The starting design is a 120-residue nanobody that sits against a bacterial GDP-mannose pyrophosphatase, mainly along one helix and the loop that follows it.

Target sequence: MKSDAFGVRASRSVYRGRILDVHEDTVRLPNGSEDVLEIVRHRGAAAVLPLYGPEDCQAGTGPDVVLLRQYRYAAGGTLWEAPAGKLDEGEAPESCAARELEEEAGIKASRLIPVTTLLTTPGFSDERVHLFLATGLQEGRQALEEHEVIECHRMPLAKAVALVLSGDIVDGKTVSLVLMAAIAPAVWGG

Starting binder: QVQLQESGGGLVQAGGSLRLSCAASGSTLTLINMGWYRQAPGKQRELVAHSSVGGRTKYADSVKGRFTISRDNAKNTVYLQMNSLKPEDTAVYYCNALFISPSFRLFDYWGQGTQVTVSS

Modelled complex:
């Protein structure tokens, strides 16, 4: 079938490892020219910021969030991150968010609120991270994988925002979730 | 209201050392960053060093390796250790702190300044 639209004309797998799936795509661009683009294909991920509302905080304090200190070799150390992980095959983003929240932070949530879908590096990857806020938090069971190095930290949302503004939080999905929670409390009932 | 109280300035010979301190008082606000700027006669105010709430530090290139910023959380105080001082470091040094309220409003505070004079 001939296409009048722009898009992929051919795709060649260059490298397929445990994590990375790298292709060279021959693409017809909107100006009519063709180019070969290096593209990292990604199955997608979900990230979730758990929020404790006023009922879970001392009067005049909060709301609170939970963030992780998570070791990331590629980043050169430990980062502040919202709970997150890759989608399993056939897994809905909301199910992934709930699963990763419990596995990494030991938290179950009665309400998961979709915020947006974040494109992390559209210059060379199709990775999408589905962003959620979580409320109605209850104790669950943490189940870290062998290679995960994670500490959980409950803190006031104002402190998390301060960490973003100071440059101490630099992980894109986490910056996005923290700031969205702060500027749009109506979204989650804050 | 936040009040910033600087101390530690003065006159020192080239090659000498000084330690500035800046204490923040009277605040329920959350600190974002705190540090030091300086202004020499006839020049624009420039960043010297700052420390973030998460412990990250930044330095102007002209002071790297000679100045060290540190913070005492228990005293809500930031320090600037200035070693190997040069006449070019002569300036009024201002403490600066940026805070955020529980309602996410930003507040930018400045001290009155302390004079540092380095003689050759």
């Amino acid at each position: 079938m001939k296409s009048d639209a722009f898009g992929v004309r051919a795709s060649r797998s260059v490298y397929r490892g445990r994590i990375l799936d790298v292709h060279e795509d021959t693409v017809r661009l909107p100006n009519g020219s063709e180019d070969v683009l290096e593209i990292v294909r990604h199955r997608g991920a979900a990230a979730v910021l758990p929020l404790y509302g006023p009922e879970d905080c001392q009067a005049g304090t909060g709301p609170d969030v939970v963030l992780l200190r998570q070791y990331r070799y590629a980043a050169g150390g430990t980062l502040w991150e919202a709970p997150a992980g890759k989608l399993d095959e056939g897994e809905a983003p909301e199910s992934c968010a709930a699963r990763e929240l419990e596995e990494e932070a030991g938290i179950k949530a009665s309400r998961l609120i979709p915020v947006t879908t974040l494109l992390t590096t559209p210059g060379f990857s199709d990775e999408r991270v589905h962003l959620f806020l979580a409320t109605g938090l209850q104790e669950g069971r943490q189940a870290l994988e062998e290679h995960e190095v994670i500490e959980c930290h409950r803190m006031p949302l104002a402190k998390a925002v301060a960490l973003v503004l100071s440059g101490d939080i630099v992980d894109g999905k986490t910056v996005s979730l923290v700031l969205m929670a702060a500027i749009a409390p109506a979204v989650w009932g804050g | 209201q936040v009040q910033l109280q600087e101390s530690g300035g003065g006159l020192v010979q080239a090659g000498g050392s000084l330690r500035l301190s800046c204490a923040a008082s009277g605040s329920t606000l959350t600190l974002i960053n705190m540090g030091w700027y300086r202004q020499a006669p006839g020049k624009q105010r420039e960043l010297v060093a700052h420390s973030s709430v998460g412990g990250r530090t930044k330095y102007a290139d002209s002071v790297k390796g000679r100045f060290t910023i540190s913070r005492d959380n228990a005293k809500n105080t930031v320090y600037l250790q200035m070693n190997s001082l040069k006449p070019e470091d002569t300036a009024v040094y201002y403490c600066n702190a940026l805070f955020i309220s529980p309602s996410f409003r930003l507040f930018d505070y400045w001290g009155q300044g302390t004079q540092v004079t380095v003689s050759s």

Numbering is sequential along each chain, not by an antibody scheme. In the binder's CDR1, T30 rests on target K159, and I32 on A162, L165 and S166. In CDR2, V53 lies against target A162 and L163, while S52, G54 and R56 hydrogen-bond to the target's S166–D168 stretch. In CDR3, I100 meets target V161, and F104 covers L157, A158, V161 and A182.

All structures and binding effects here are model predictions, and experiments might show otherwise. Each design is made from, and compared with, the best one so far, called the incumbent.

Q: Binder L31 grazes target A162, I100 rests on V161, and S101 grazes A158. Would L31K/I100F/S101G be considered an affinity-maturing change?

A: No, predicted affinity erodes sharply, and the starting design stays. The variant has no reliable pose, so contacts cannot explain the loss. A phenyl ring may fit poorly against target V161, or glycine may loosen CDR3, but no mutation is isolated.

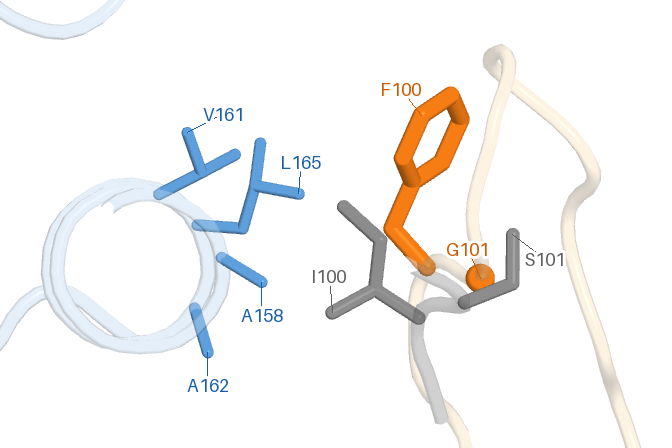
I100F and S101G are laid onto the earlier pose near target A158, V161, A162 and L165, with old side chains gray, new ones orange and target residues blue. In every panel, a dashed line is a polar contact in that particular model; the discussion ignores those that don't recur across predictions.

Q: Binder P102 and L106 lightly touch target A158 and L165, respectively. Would P102V/L106V strengthen the binder's grip?

A: Yes, it strengthens predicted binding and becomes the incumbent. Both valines touch the same partners just as lightly, so the contacts do not explain the gain. Replacing proline may let CDR3 settle differently, though either mutation could be responsible.

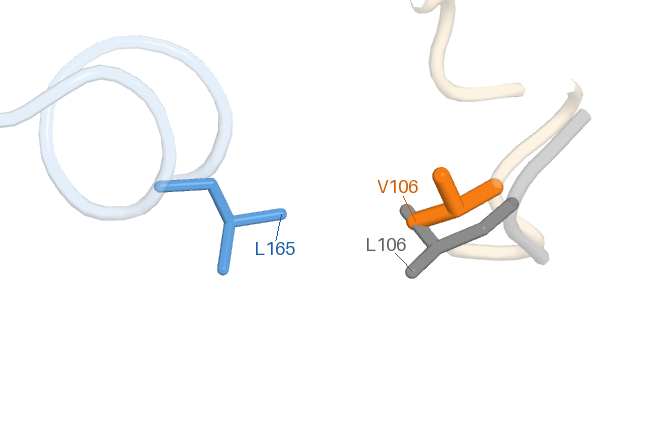
Binder L106V is shown beside target L165.

Q: Binder S101 and V102 both brush target A158. Explain what S101R/V102T does to binding.

A: It impairs modelled binding and is dropped. Neither new residue keeps a steady contact with the target. A long, charged arginine and a more polar threonine may be poor partners for alanine's methyl group.

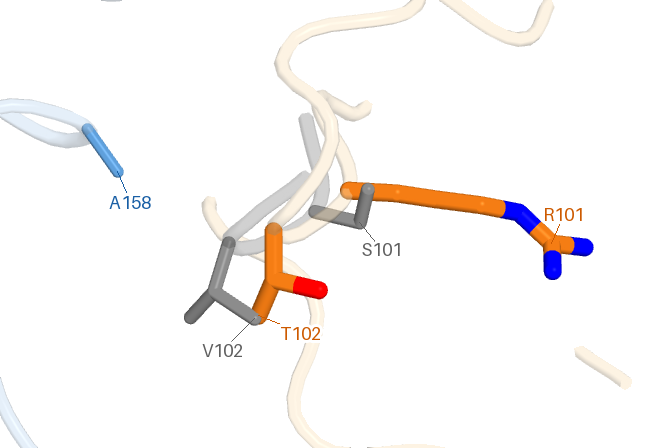
Binder S101R and V102T appear with target A158.

Q: Binder T30 rests on target K159, F99 has no lasting contact, and F104 covers L157, A158, V161 and A182. Would T30I/F99M/F104Y mature affinity?

A: Yes, predicted affinity improves, and all three mutations carry forward. I30 now reaches target A158 as well as K159, Y104 keeps the same partners, and M99 still has none. Isoleucine's larger nonpolar surface plausibly suits alanine and the hydrocarbon stem of lysine, but its share of the gain is not isolated.

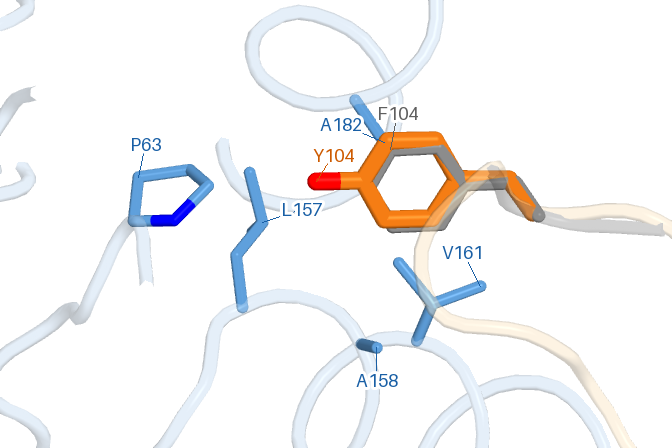
Binder F104Y is shown among target P63, L157, A158, V161 and A182.

Q: Binder R56 hydrogen-bonds to the backbone of target S166, lies against G167 and D168, and forms a salt bridge with D168. Would R56K tighten the grip?

A: No, computed binding stays roughly where it was, and R56 is retained. Lysine hydrogen-bonds to the target's G167 backbone and still lies against D168, without the salt bridge. That bridge therefore seems dispensable, at least when another positive side chain finds a backbone partner.

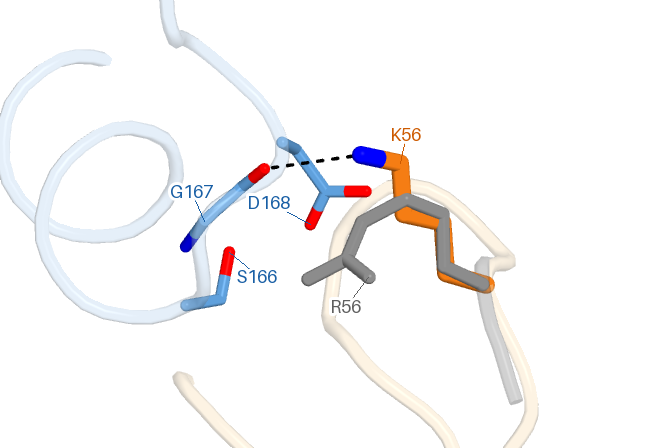
Binder R56K is drawn with target S166, G167 and D168.

Q: Binder V102 only skims target A158. What does V102Y do to binding?

A: It enhances predicted binding, giving a new incumbent. Y102 packs against target T61, P156 and A158. The gain belongs to this single mutation, probably because the broad ring reaches loop surface that valine cannot, including a proline, a common partner for aromatic rings.

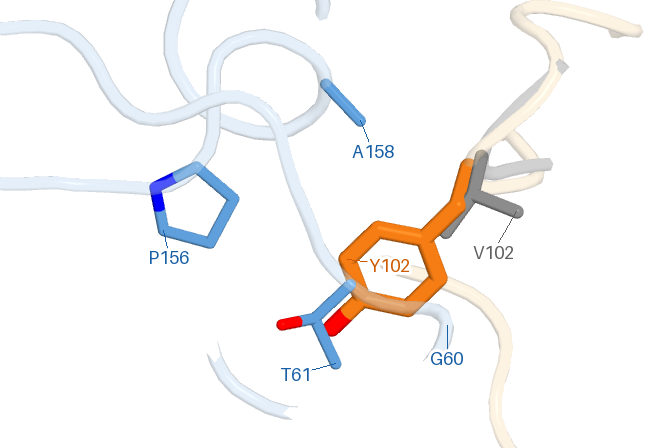
Binder V102Y appears with target G60, T61, P156 and A158.

Q: Binder S101 grazes target A158, and V106 grazes L165. Would S101D/V106I count as affinity maturation?

A: No, predicted affinity stays flat, and neither mutation is kept. D101 still only grazes target A158, while the longer I106 packs against L165. That closer nonpolar contact either adds little or is offset by the aspartate.

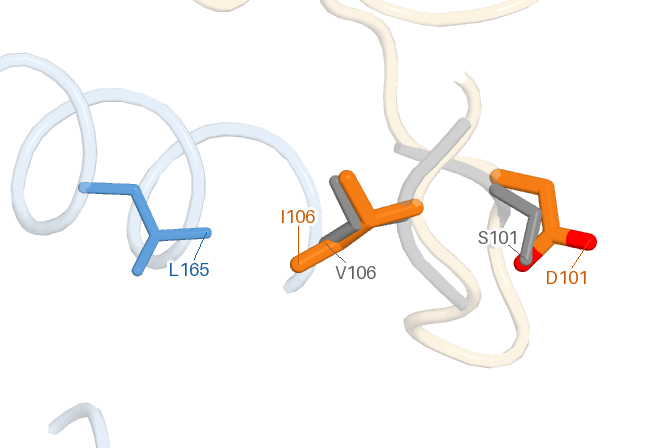
Binder V106I and S101D are shown with target L165.

Q: Binder G54 hydrogen-bonds through its backbone to target D168. Would G54L strengthen the hold on the target?

A: No, it weakens the modelled grip, so glycine stays. L54 packs against target W80, L163 and D168, but the backbone hydrogen bond disappears, and binder V53 loses its packing on target A162 and L163. Making room for leucine probably shifts CDR2, costing more than the new contacts return.

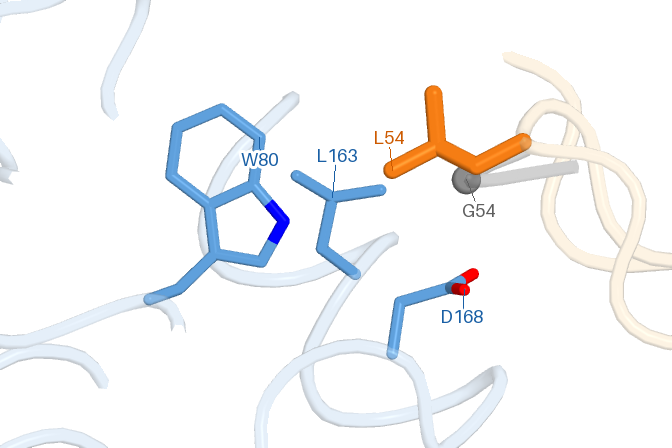
Binder G54L is drawn with target W80, L163 and D168.

Q: Binder L31 brushes target A162, I32 covers A162, L165 and S166, and N33 rests on S166. Explain how L31Y/I32L/N33I affects binding.

A: It greatly impairs predicted binding, and the incumbent stands. Y31 and L32 keep their predecessors' contacts, while I33 only grazes target S166. Asparagine may suit that polar serine better, but so small a contact change does not fully explain the loss.

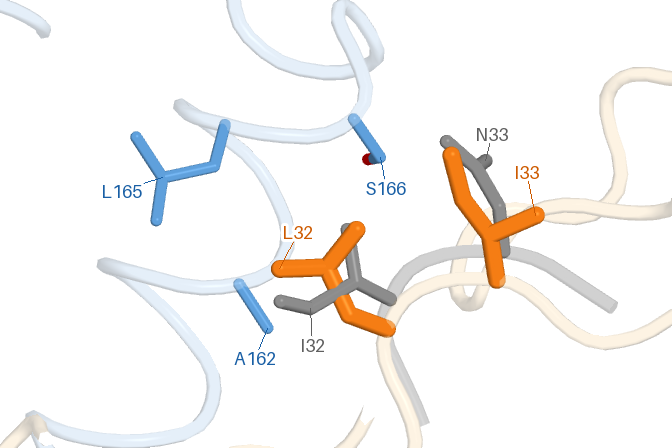
Binder I32L and N33I appear beside target A162, L165 and S166.

Q: Binder L31 skims target A162, I100 meets V161, and Y102 lies on T61, P156 and A158. Would L31N/I100A/Y102M be affinity-maturing?

A: No, computed affinity falls steeply, and the design is discarded. It cannot be placed on the target with confidence. Alanine removes much of the side chain that met target V161, and methionine lacks tyrosine's flat ring, so lost packing is plausible, though L31N may also contribute.

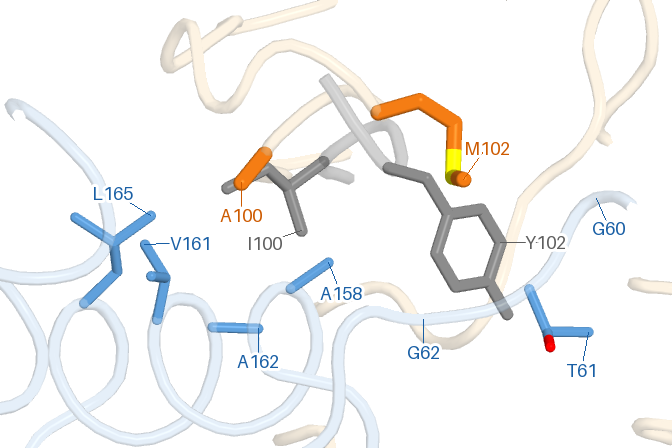
Binder Y102M and I100A are shown with target G60, T61, G62, A158, V161, A162 and L165.

Q: Binder V106 makes glancing contact with target L165. Would V106I alone strengthen the grip?

A: No, predicted binding is about the same, and V106 remains. Isoleucine again packs against target L165, so extra contact here seems to buy little. The similar result for S101D/V106I suggests that the aspartate is close to neutral too.

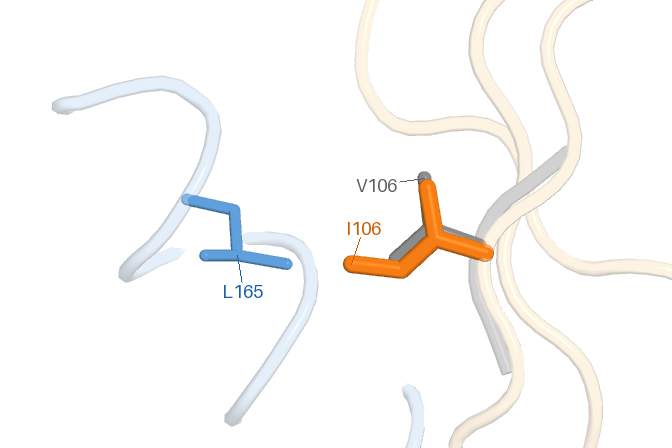
Binder V106I is drawn beside target L165.

Q: Binder S52 hydrogen-bonds to target D168, I100 rests on V161, and S101 brushes A158. What does S52N/I100R/S101N do to binding?

A: It severely impairs modelled binding and is not kept. No dependable pose emerges. Arginine would bring a charge to a nonpolar patch, and asparagine may not reproduce serine's short reach to target D168, but these remain untested explanations.

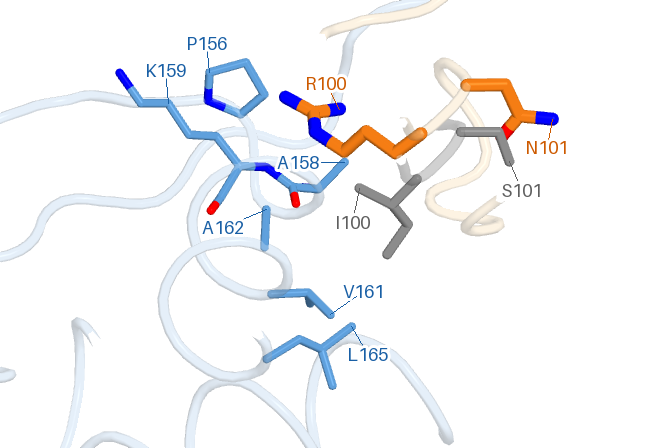
I100R and S101N are laid onto the earlier pose near target P156, A158, K159, V161, A162 and L165.

Q: Binder I32 covers target A162, L165 and S166, V53 meets A162 and L163, and Y102 lies on T61, P156 and A158. Would I32M/V53L/Y102S mature affinity?

A: No, it erodes predicted affinity heavily, leaving the incumbent in place. The pose is too uncertain to read. Serine presumably forfeits the ring's packing, while the longer methionine and leucine may fit the target helix less neatly than the compact residues they replace.

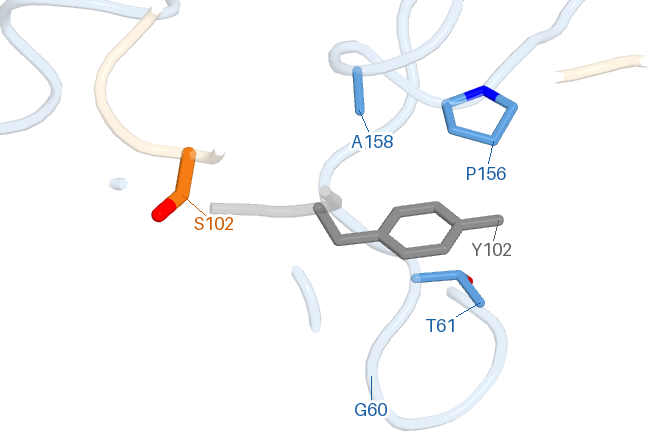
Y102S is laid onto the earlier pose near target G60, T61, P156 and A158.

Q: Binder N33 rests on target S166, and Y104 on L157, A158, V161 and A182. Would N33P/Y104F improve the grip?

A: No, the predicted grip is far weaker, and both mutations are dropped. There is no trustworthy pose. Since phenylalanine at 104 packs well in earlier designs, suspicion falls on proline, which restricts the backbone and removes its amide hydrogen. The pair does not prove this.

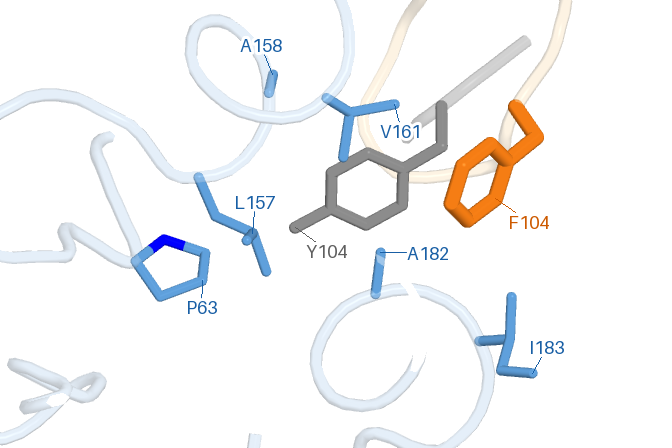
Binder Y104F appears among target P63, L157, A158, V161, A182 and I183.

Q: Binder V53 lies against target A162 and L163, I100 meets V161, and S101 grazes A158. Explain what V53T/I100Y/S101T does to binding.

A: It greatly impairs computed binding, so the incumbent holds. No convincing placement is found. Threonine would put a hydroxyl on nonpolar surface, and tyrosine may crowd target V161. Designs with F, A, R or Y at binder position 100 all fare badly, suggesting that isoleucine's shape matters, although each carries other mutations.

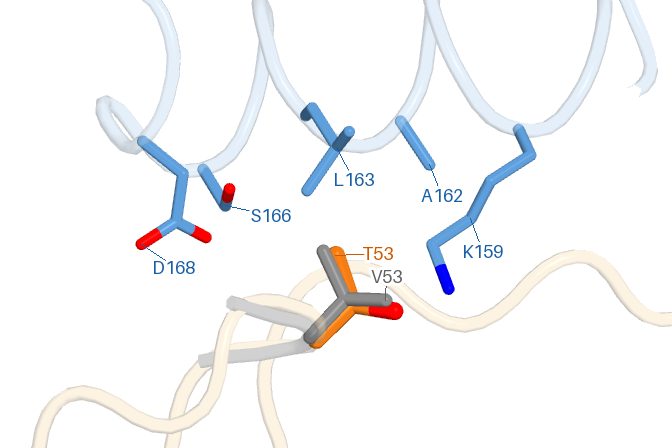
Binder V53T is shown with target K159, A162, L163, S166 and D168.

Q: The backbone of binder G54 hydrogen-bonds to target D168, and Y102 covers T61, P156 and A158. Would G54L/Y102L be an affinity-maturing change?

A: No, predicted affinity drops sharply, and neither mutation is adopted. L54 again meets target W80, L163 and D168 at the expense of the hydrogen bond and binder V53's packing. L102 only brushes target G60 and A158. Losing the ring probably compounds the harm seen with G54L alone.

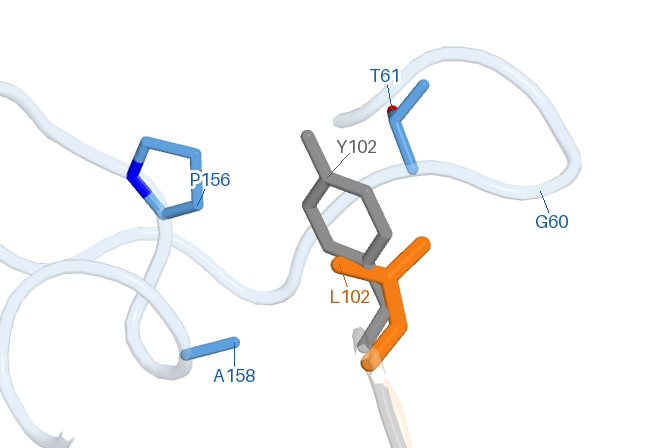
Binder Y102L is drawn with target G60, T61, P156 and A158.

The best design overall carries T30I/F99M/P102Y/F104Y/L106V relative to the start. It is predicted to bind far better than the starting design, with moderate confidence in the modelled interface.

Final binder: QVQLQESGGGLVQAGGSLRLSCAASGSTLILINMGWYRQAPGKQRELVAHSSVGGRTKYADSVKGRFTISRDNAKNTVYLQMNSLKPEDTAVYYCNALMISYSYRVFDYWGQGTQVTVSS

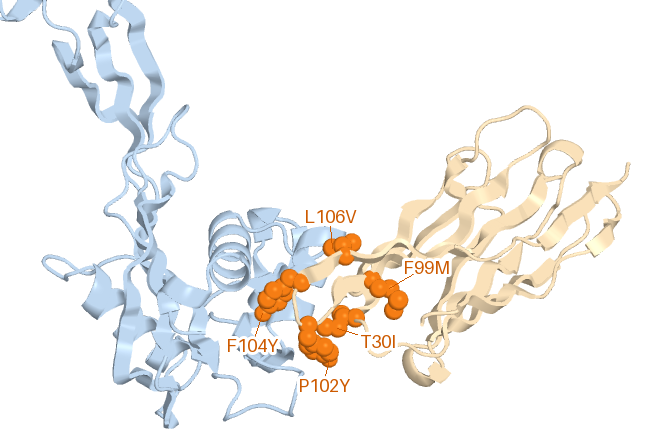
The whole final complex shows the target in pale blue and the binder in pale orange, with side chains that differ from the start as orange spheres.

The predictions favor a binder that covers the target's L157–S166 helix with branched nonpolar side chains: I30 on target A158 and K159, I32 on A162, L165 and S166, V53 on A162 and L163, and I100 on V161. Support for these residues comes mostly from contacts and combined mutations. The clearest single gain is tyrosine at binder position 102, reaching target T61, P156 and A158. Another aromatic ring, at 104, covers target L157, A158, V161 and A182.

Around target S166–D168, the predictions favor polar partners: binder N33, the hydroxyl of S52, the backbone of G54, and arginine or lysine at 56. Binder position 106 accepts valine or isoleucine, and 101 appears to accept serine or aspartate.

They argue against bulk at binder position 54, where new contacts displace existing ones. More tentatively, they argue against losing the ring at 102, placing proline at 33, or replacing I100 or even the lightly touching L31, since every design that does so is predicted to bind far worse.